# Side-chain changes in a minibinder against 5-formyltetrahydrofolate cyclo-ligase

The starting design was a 73-residue minibinder that laid a helix and a strand against 5-formyltetrahydrofolate cyclo-ligase from Campylobacterales. All structures and effects described here were predicted by a model, and none was checked by experiment.

Target sequence: MKESHKSDFRKSCIKRLEFSSRFLKFYKDKKTVEKLEKFIELYNFKNILLYIPMSMEVDVLPLINKLRKRQINVFVPFMYKDSFKLVRYRLPLQKKRFGIREPNNSFCIQPRIDLAIVPVVGMDKEWKRIGFGKGMYDRFFYRLDYKPTIVFTQLTLCKANETLSNKYDIQADFVITN

Starting binder: MAGATLTENPDGSVTLTVRRRRGRRRRRSGMSPAERFIDALAHSKLTEPFELYMRLPSGKAFYVRVVFAPEKQ

Computed backbone of the complex, before any changes:
């Protein structure tokens, strides 16, 4: 069983991300967002899953605003049952438990996204996601009948040298950091 | 891979040298994310090198340095 080892690795990544978020965060965010913008321009993506950043995550709100001005459809998670549904990004945001912010519930027909930019706590040797342990992203992607391009983001890379994931954990196609 | 040459570097990273392609992009069913990315680069106006982590078509993931081959003529 590697469950306690995975938990220890997750804790160490959280500490590293919290430390990284205290120093030069604005510059790290800007640098990462610039890379994400360039990446998105190459692909002509139309329907993009992004996220509302927590304090230790890359602040993608400026990216979201730029994409919306270009009339690109931006979706964010809205907590629903044991996972989430997609809702369009719009103001105002509501602050929920654990510091999570969400738009008002404006359920739309669930779109087919072509790009997902996914925040991670860490990743393992196979570049599979390690999150906070709730499995919401992994369940969301497992339930899709298609596979979008998946990009992981972090303030600083936190990667294990061993397999810590199971077969259902999502895997990055790309990782973009500062 | 069409449009690119892969070179392993001593530090374990990979240099992806992209050659520009002219003409209409041809979409092929079943292209991997990496193959689509390389095709997009080959048809882009980008000239500046950049770096990212990506899974190559082989399935292995590397720190990749993207560079663009000089155009002849």
């Amino acid at each position: 069983m590697k469950e306690s080892h995975k938990s220890d690795f997750r804790k160490s990544c959280i500490k590293r991300l919290e430390f990284s978020s205290r120093f030069l965060k604005f510059y790290k965010d800007k640098k990462t967002v610039e890379k994400l913008e360039k990446f998105i321009e190459l692909y002509n993506f139309k329907n993009i899953l992004l996220y509302i950043p927590m304090s230790m995550e890359v602040d993608v709100l400026p990216l979201i605003n730029k994409l919306r001005k270009r009339q690109i459809n931006v979706f964010v998670p809205f907590m629903y049952k044991d996972s989430f549904k997609l809702v369009r990004y719009r103001l105002p945001l509501q602050k929920k438990r654990f510091g999570i912010r969400e738009p008002n519930n404006s359920f739309c027909i669930q779109p087919r996204i072509d790009l997902a930019i996914v925040p991670v706590v860490g990743m393992d040797k196979e570049w599979k996601r390690i999150g906070f342990g709730k499995g919401m992203y992994d369940r969301f992607f497992y339930r899709l009948d298609y596979k979008p391009t998946i990009v992981f983001t972090q303030l600083t890379l936190c990667k294990a040298n061993e397999t810590l994931s199971n077969k259902y954990d999502i895997q990055a196609d790309f990782v973009i950091t500062n | 891979m069409a449009g690119a040459t892969l070179t392993e570097n001593p530090d374990g990273s990979v240099t992806l040298t992209v050659r520009r392609r002219r003409g209409r992009r041809r979409r092929r069913s079943g292209m991997s994310p990496a193959e689509r990315f390389i095709d997009a680069l080959a048809h882009s106006k980008l000239t500046e090198p950049f770096e990212l982590y990506m899974r190559l078509p082989s399935g292995k993931a590397f720190y990749v340095r993207v560079v663009f081959a000089p155009e002849k003529q």

On the binder's helix, Phe37 sat among target Phe39, Leu42, Tyr43 and Phe174, while binder Ala40 and Leu41 covered target Leu42. The binder's third strand ran alongside the target, with Tyr53 and Arg55 making backbone-to-backbone hydrogen bonds to target Val175 and Asp173, respectively. Each candidate was built from and compared with the best design up to that point, called the parent sequence.

## The helix, the loop and the start of the third strand

The first candidate changed arginine 36 to glutamine in the helix and leucine 46 to methionine in the following loop. Arg36 had hydrogen-bonded to target Thr149, and Leu46 had rested on target Lys38 and Leu42. The pair was predicted to stabilize the complex, and both were kept. Gln36 lay against target Tyr43, Met46 retained the leucine's partners, and binder Phe50 and Leu52 gained contacts with target Lys35 and Ile176, respectively. Closer strand packing may have helped, although neither change was tried alone.

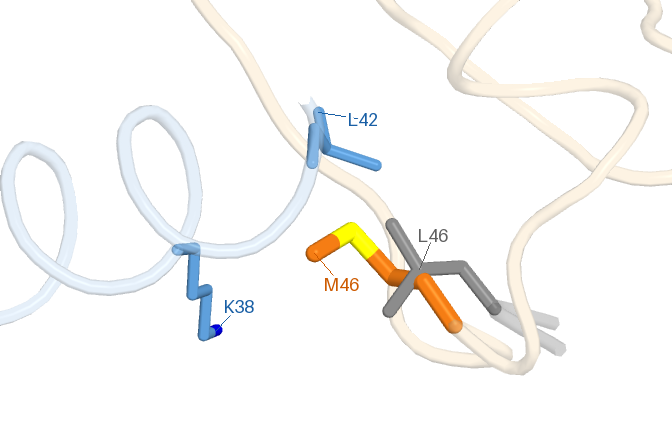
Leucine 46 to methionine, with the old side chain in gray, the new one in orange, and target Lys38 and Leu42 in blue. In every panel, a dashed line is a polar contact in that particular model; only those that persist from model to model count as bonds in the text.

Next came phenylalanine 50 to tyrosine, on the third strand, where the ring had touched target Lys35, Lys38 and Phe39. This candidate was predicted to bind better and became the parent sequence. Tyr50 left Phe39, stayed against both lysines and hydrogen-bonded to the backbone of Lys35. A ring bearing a polar group probably suited lysines, which combine hydrocarbon stems with charged tips.

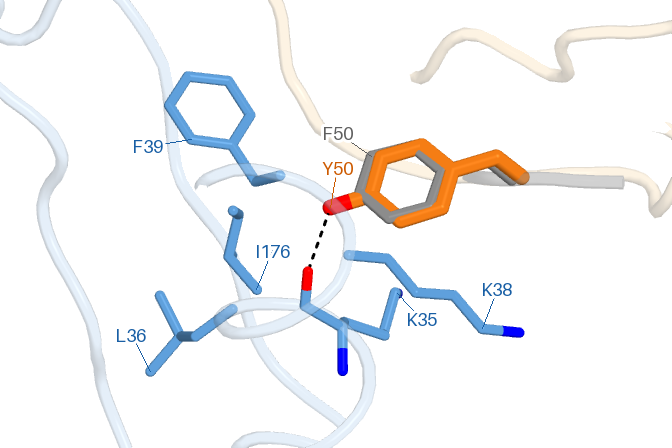
Phenylalanine 50 to tyrosine, near target Lys35, Lys38 and Phe39.

## Along the third strand

Changing tyrosine 53 to phenylalanine removed the hydroxyl from a ring lying on target Trp127, Leu157 and Val175. The score was essentially unchanged, so the parent sequence stood. Phe53 preserved those contacts and the backbone pairing, suggesting that the hydroxyl contributed little.

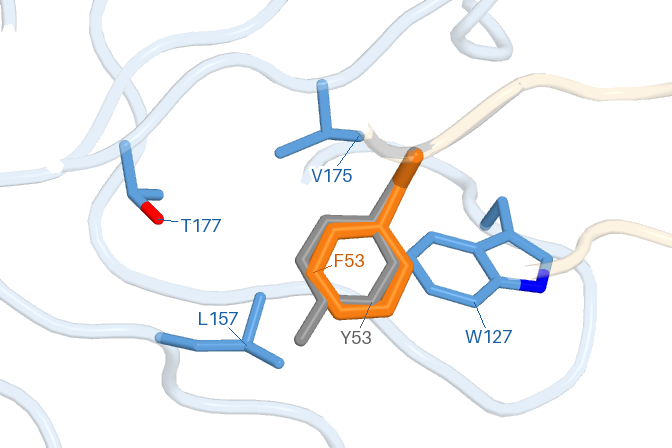
Tyrosine 53 to phenylalanine, with target Trp127, Leu157 and Val175.

Another candidate combined leucine 41 to tyrosine with leucine 52 to tyrosine. Leu41 had touched target Leu42, while Leu52 had nestled among target Phe39, Phe174 and Ile176. The result was far inferior by the score. Tyr41 still reached Leu42, but Tyr52 lost Phe174. A larger, more polar side chain may have fitted that hydrophobic cluster poorly, though the helix change could also have contributed.

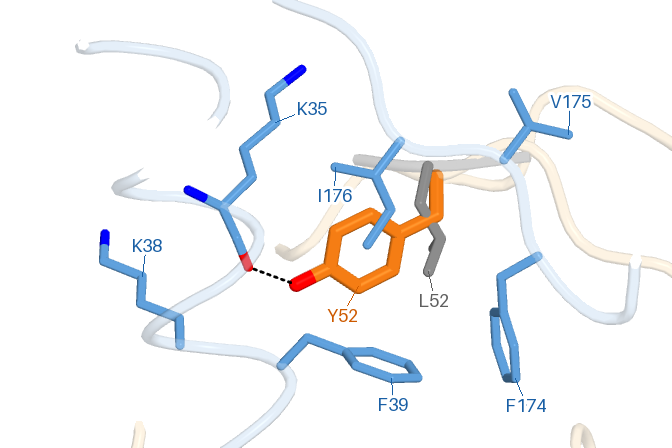
Leucine 52 to tyrosine, among target Phe39, Phe174 and Ile176.

Tyrosine 50 to histidine replaced the ring that lay on target Lys35 and Lys38 and bonded to the Lys35 backbone. Predicted binding stayed about level, and tyrosine was retained. His50 touched target Lys38 and Leu42 without that hydrogen bond, so a polar ring may have mattered more than the particular bond.

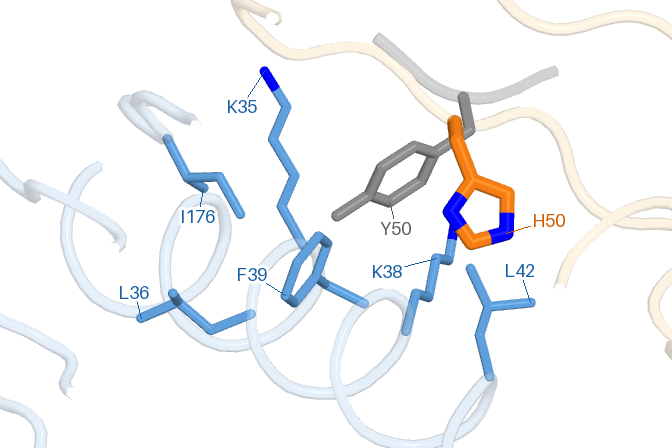
Tyrosine 50 to histidine, beside target Lys35, Lys38 and Leu42.

Farther along, arginine 55 to tyrosine altered a residue that touched target Gln171 and Asp173 and bonded to the backbones of Ala172 and Asp173. It made little difference to predicted stability and was not adopted. Tyr55 instead hydrogen-bonded to target Gln171 and the Glu126 backbone, and leaned on target Trp127. One set of contacts apparently compensated for the other.

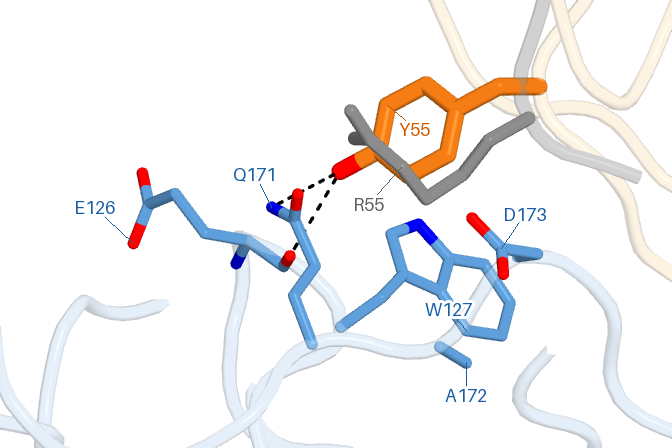
Arginine 55 to tyrosine, with target Glu126, Trp127, Gln171 and Asp173.

Leucine 52 to serine was paired with arginine 55 to valine, affecting the contacts with the target's hydrophobic cluster and its Gln171 to Asp173 loop. This candidate was predicted to bind worse. Val55 maintained the backbone pairing, but Ser52 only grazed the target, and binder Pro33 and Phe37 lost contacts too. Serine probably left the cluster underfilled, although its effect was not isolated.

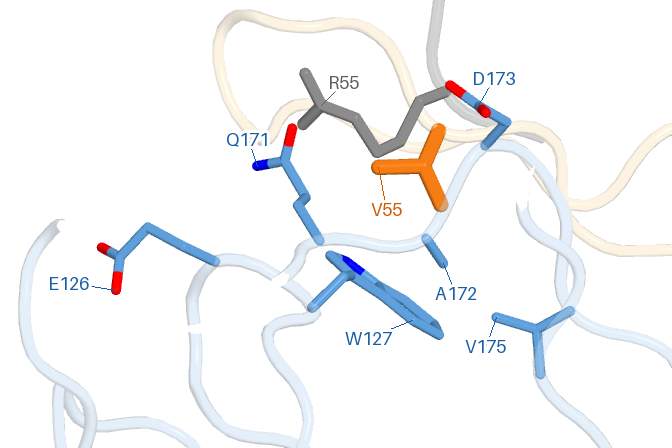
Arginine 55 to valine, near target Trp127, Gln171, Ala172 and Asp173.

Tyrosine 53 to phenylalanine then appeared with tyrosine 63 to phenylalanine, on the fourth strand. Tyr53 had covered target Trp127, Leu157 and Val175, whereas Tyr63 had merely brushed target Lys35. The candidate scored about even with the parent sequence, which remained in place. Phe53 held the same partners and Phe63 had no lasting contact, so both hydroxyls seemed dispensable.

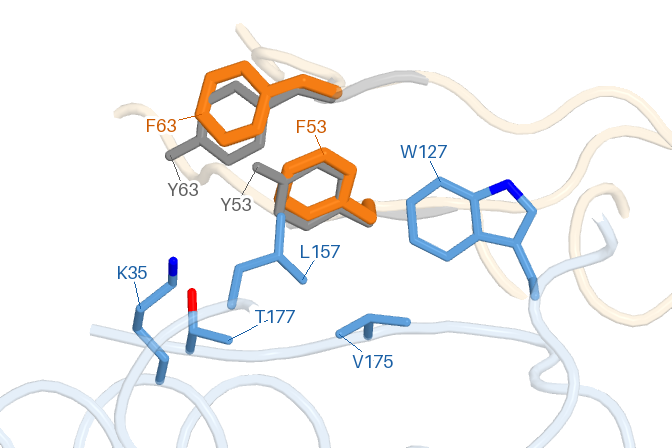
Tyrosines 53 and 63 to phenylalanine, with target Lys35, Trp127, Leu157 and Val175.

A broader candidate changed proline 33 to isoleucine, alanine 34 to leucine, tyrosine 50 to phenylalanine and tyrosine 53 to histidine. In the helix, Pro33 had touched target Asp173 and Phe174, and Ala34 had skimmed Phe174. The tyrosines had occupied their sites at target Lys35 and Trp127. Together the changes were predicted to destabilize the complex severely. No reliable bound arrangement emerged, so contacts could not explain the loss.

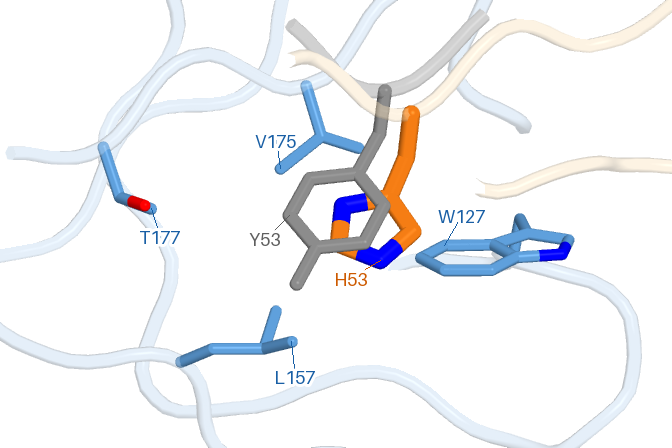
Tyrosine 53 to histidine, with target Trp127, Leu157 and Val175.

## Around target Lys38 and Leu42

Methionine 46 to isoleucine came with tyrosine 50 to phenylalanine. Met46 had spanned target Lys38 and Leu42, and Tyr50 had bonded to the target's Lys35 backbone. The combination was inferior by the score. Ile46 reached only Leu42, Phe50 lay on target Lys38 and Phe39, and binder Glu51 lost a backbone hydrogen bond with Lys35. Undoing the earlier gain at position 50 could have been enough to explain this.

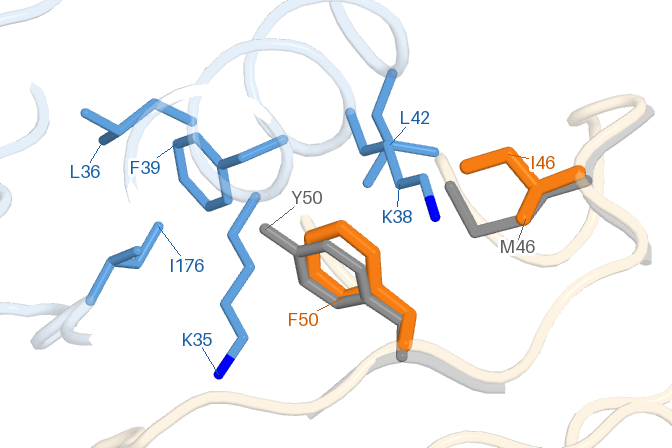
Methionine 46 to isoleucine and tyrosine 50 to phenylalanine, near target Lys35, Lys38, Phe39 and Leu42.

Methionine 46 to arginine, again with tyrosine 50 to phenylalanine, altered the same contacts with target Lys35, Lys38 and Leu42. Worse binding was predicted here too. Arg46 left Leu42 and placed its positive charge near Lys38, while Phe50 behaved as before. Repulsion was plausible, but could not be separated from the loss of tyrosine.

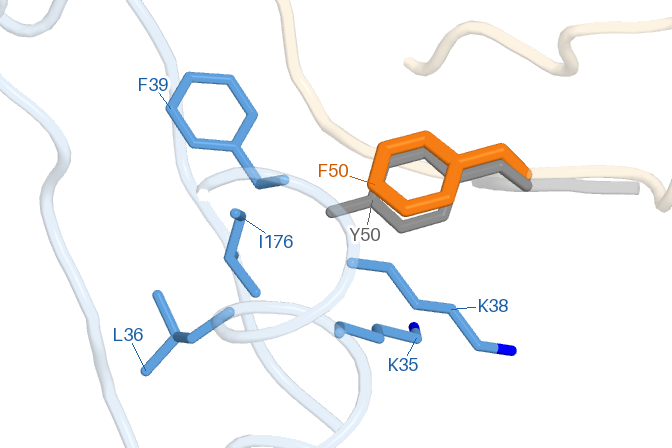
Tyrosine 50 to phenylalanine, beside target Lys35, Lys38 and Phe39.

## The helix and the patch around target Trp127

The next candidate changed arginine 25 to tyrosine, alanine 40 to arginine, tyrosine 53 to leucine and arginine 55 to tyrosine. Ala40 had rested on target Leu42, which loop residue Arg25 scarcely reached, while Tyr53 and Arg55 had paired with target Val175 and Asp173. Predicted stability hardly moved, and nothing was carried forward. Arg40 bonded to the Leu42 backbone and touched target Tyr43, and Tyr55 again bonded to target Glu126 and Gln171. Leu53 lost target Leu157, and Tyr25 found no regular partner. Gains and losses may have cancelled.

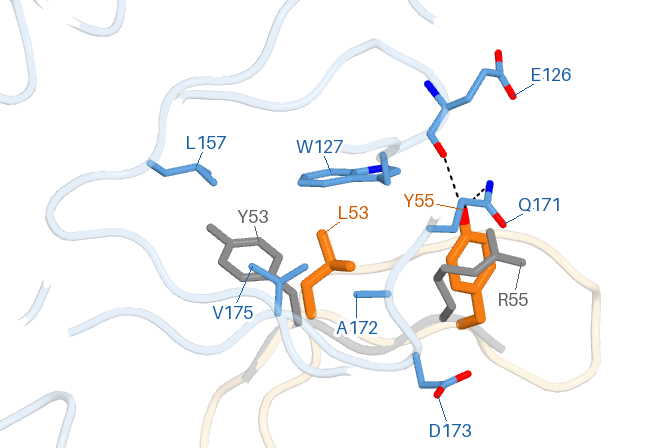
Tyrosine 53 to leucine and arginine 55 to tyrosine, with target Glu126, Trp127, Gln171 and Val175.

Arginine 19 to histidine and arginine 28 to alanine were combined with tyrosine 53 to phenylalanine and alanine 61 to methionine. Neither loop arginine had made lasting target contact, whereas Tyr53 and fourth-strand Ala61 had both touched target Trp127. This candidate was superior by the score, and all four changes entered the parent sequence. Met61 reached target Ala172 as well as Trp127, Phe53 preserved the ring's contacts, and the loop positions stayed out of the interface. Methionine's longer nonpolar chain offered a possible explanation, but no candidate isolated it.

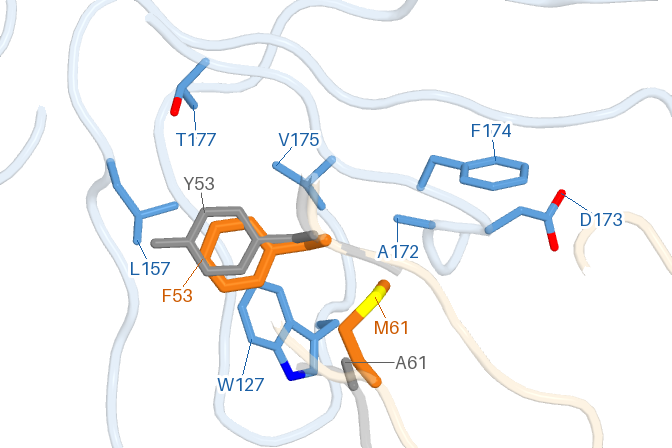
Tyrosine 53 to phenylalanine and alanine 61 to methionine, near target Trp127, Leu157, Ala172 and Val175.

Glutamine 36 to arginine followed, with phenylalanine 62 to histidine on the fourth strand. Gln36 had lain against target Tyr43, and Phe62 had lacked a consistent target partner. The candidate was predicted to bind about as well, and was not kept. Arg36 recovered its hydrogen bond to target Thr149, apparently an even trade for the Tyr43 contact, while His62 remained uninvolved.

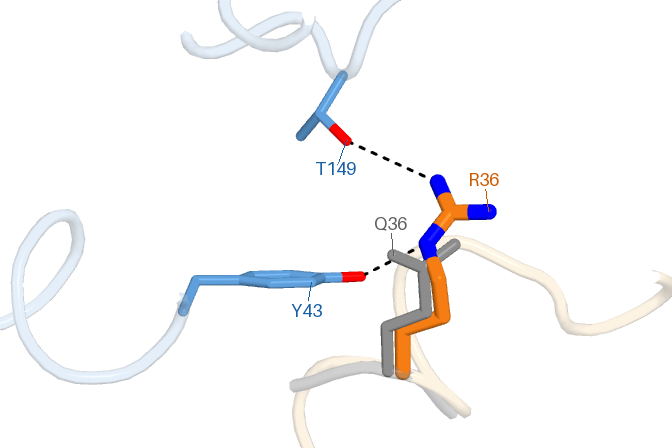
Glutamine 36 to arginine, with target Tyr43 and Thr149.

Another set comprised proline 33 to threonine, alanine 40 to serine, phenylalanine 53 to serine and methionine 61 to glutamine. Pro33 had touched target Asp173 and Phe174, Ala40 had met target Leu42, and the other two had shared target Trp127. These changes were predicted to destabilize the complex. Ser53 kept its backbone pairing but no longer covered target Leu157 and Val175, and the binder's helix lost its backbone hydrogen bonds with target Tyr43. New bonds from Ser40 and Gln61 to the backbones of target Leu42 and Glu126, respectively, apparently did not compensate.

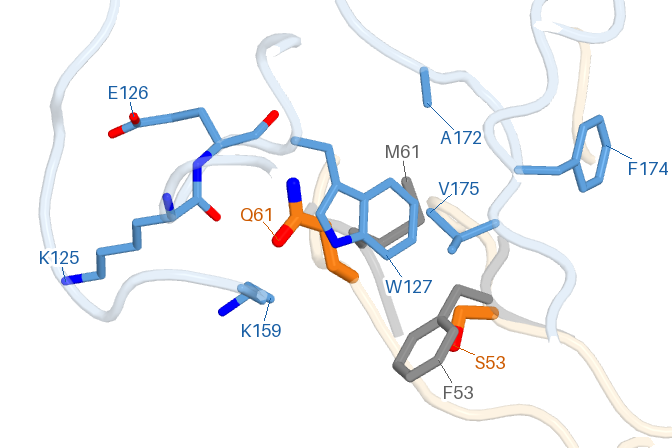
Phenylalanine 53 to serine and methionine 61 to glutamine, beside target Glu126, Trp127 and Val175.

## Around target Phe174 and Tyr43

Glutamate 48 to lysine was tried with methionine 54 to arginine. Glu48, in the loop, had only brushed target Lys38, while Met54, on the third strand, had lain on target Phe174. Predicted binding was much worse. Lys48 made no persistent contact, and although Arg54 still touched Phe174, binder Pro33 lost target Tyr43, Asp173 and Phe174. A charge beside the hydrophobic cluster may have displaced the start of the helix, though the loop's charge reversal could have shared responsibility.

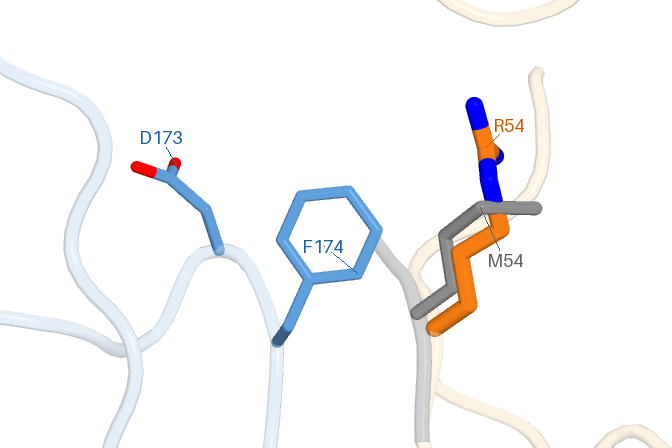
Methionine 54 to arginine, near target Asp173 and Phe174.

Glutamine 36 to phenylalanine changed the helix residue resting on target Tyr43. The score showed no appreciable difference, so glutamine stayed. Phe36 touched the same tyrosine, suggesting that a ring added little at this tolerant position.

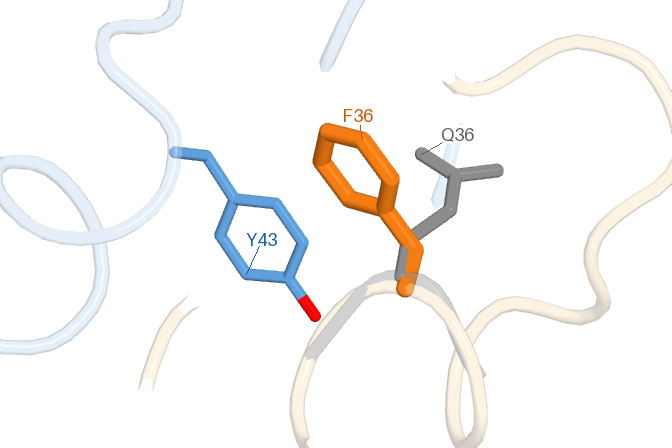
Glutamine 36 to phenylalanine, beside target Tyr43.

Leucine 52 to glutamate came with methionine 61 to aspartate. Leu52 had contacted target Phe39, Phe174 and Ile176, and Met61 had covered target Trp127 and Ala172. The pair was predicted to destabilize the complex greatly, and the binder could not be placed with confidence. New contacts were therefore unknown, but the cost of burying carboxylates against nonpolar surfaces was a likely cause.

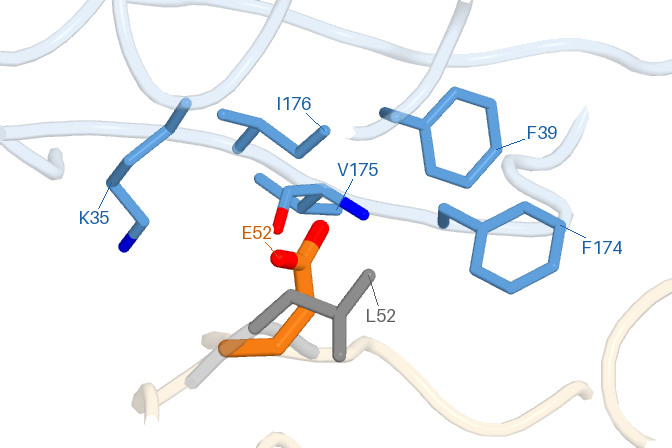
Leucine 52 to glutamate, overlaid on the parent sequence's pose, with target Phe39, Phe174 and Ile176.

## The interface as a whole

The best design carried arginine 19 to histidine, arginine 28 to alanine, arginine 36 to glutamine, leucine 46 to methionine, phenylalanine 50 to tyrosine, tyrosine 53 to phenylalanine and alanine 61 to methionine. It was far superior to the starting design by the score, and its interface was predicted with confidence.

Final binder: MAGATLTENPDGSVTLTVHRRRGRRRRASGMSPAEQFIDALAHSKMTEPYELFMRLPSGKMFYVRVVFAPEKQ

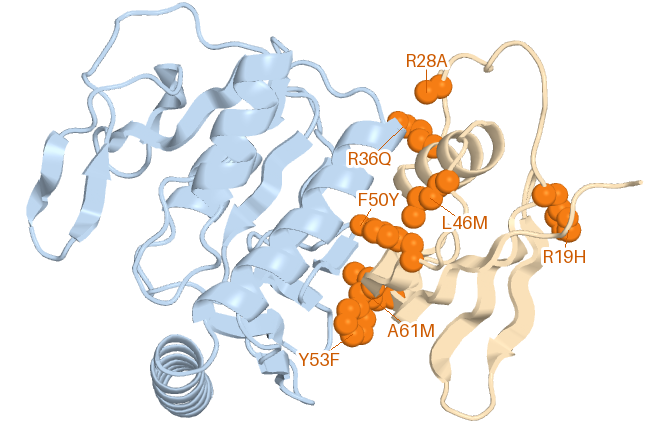
The final complex, with the target in pale blue, the binder in pale orange, and side chains that differ from the start as orange spheres.

The predictions favored a binder that covered target Phe39, Leu42, Tyr43, Phe174 and Ile176 with nonpolar side chains while pairing its backbone with target Asp173 and Val175. Binder Pro33, Phe37, Leu52 and Met54 formed that core, although Phe37 was never varied and the others changed only in combinations. At binder position 50 the preference was for a polar ring, with tyrosine ahead of phenylalanine and histidine about equal to tyrosine. Around target Trp127, the favored arrangement was phenylalanine or tyrosine at binder position 53, possibly helped by methionine at 61. Binder positions 36 and 55 accepted quite different side chains.

The predictions disfavored combinations that put serine, tyrosine or glutamate at binder position 52, arginine at 46 or 54, or small polar or acidic residues against target Trp127. Overall, they favored preserving well-fitted hydrophobic packing over exchanging it for extra hydrogen bonds.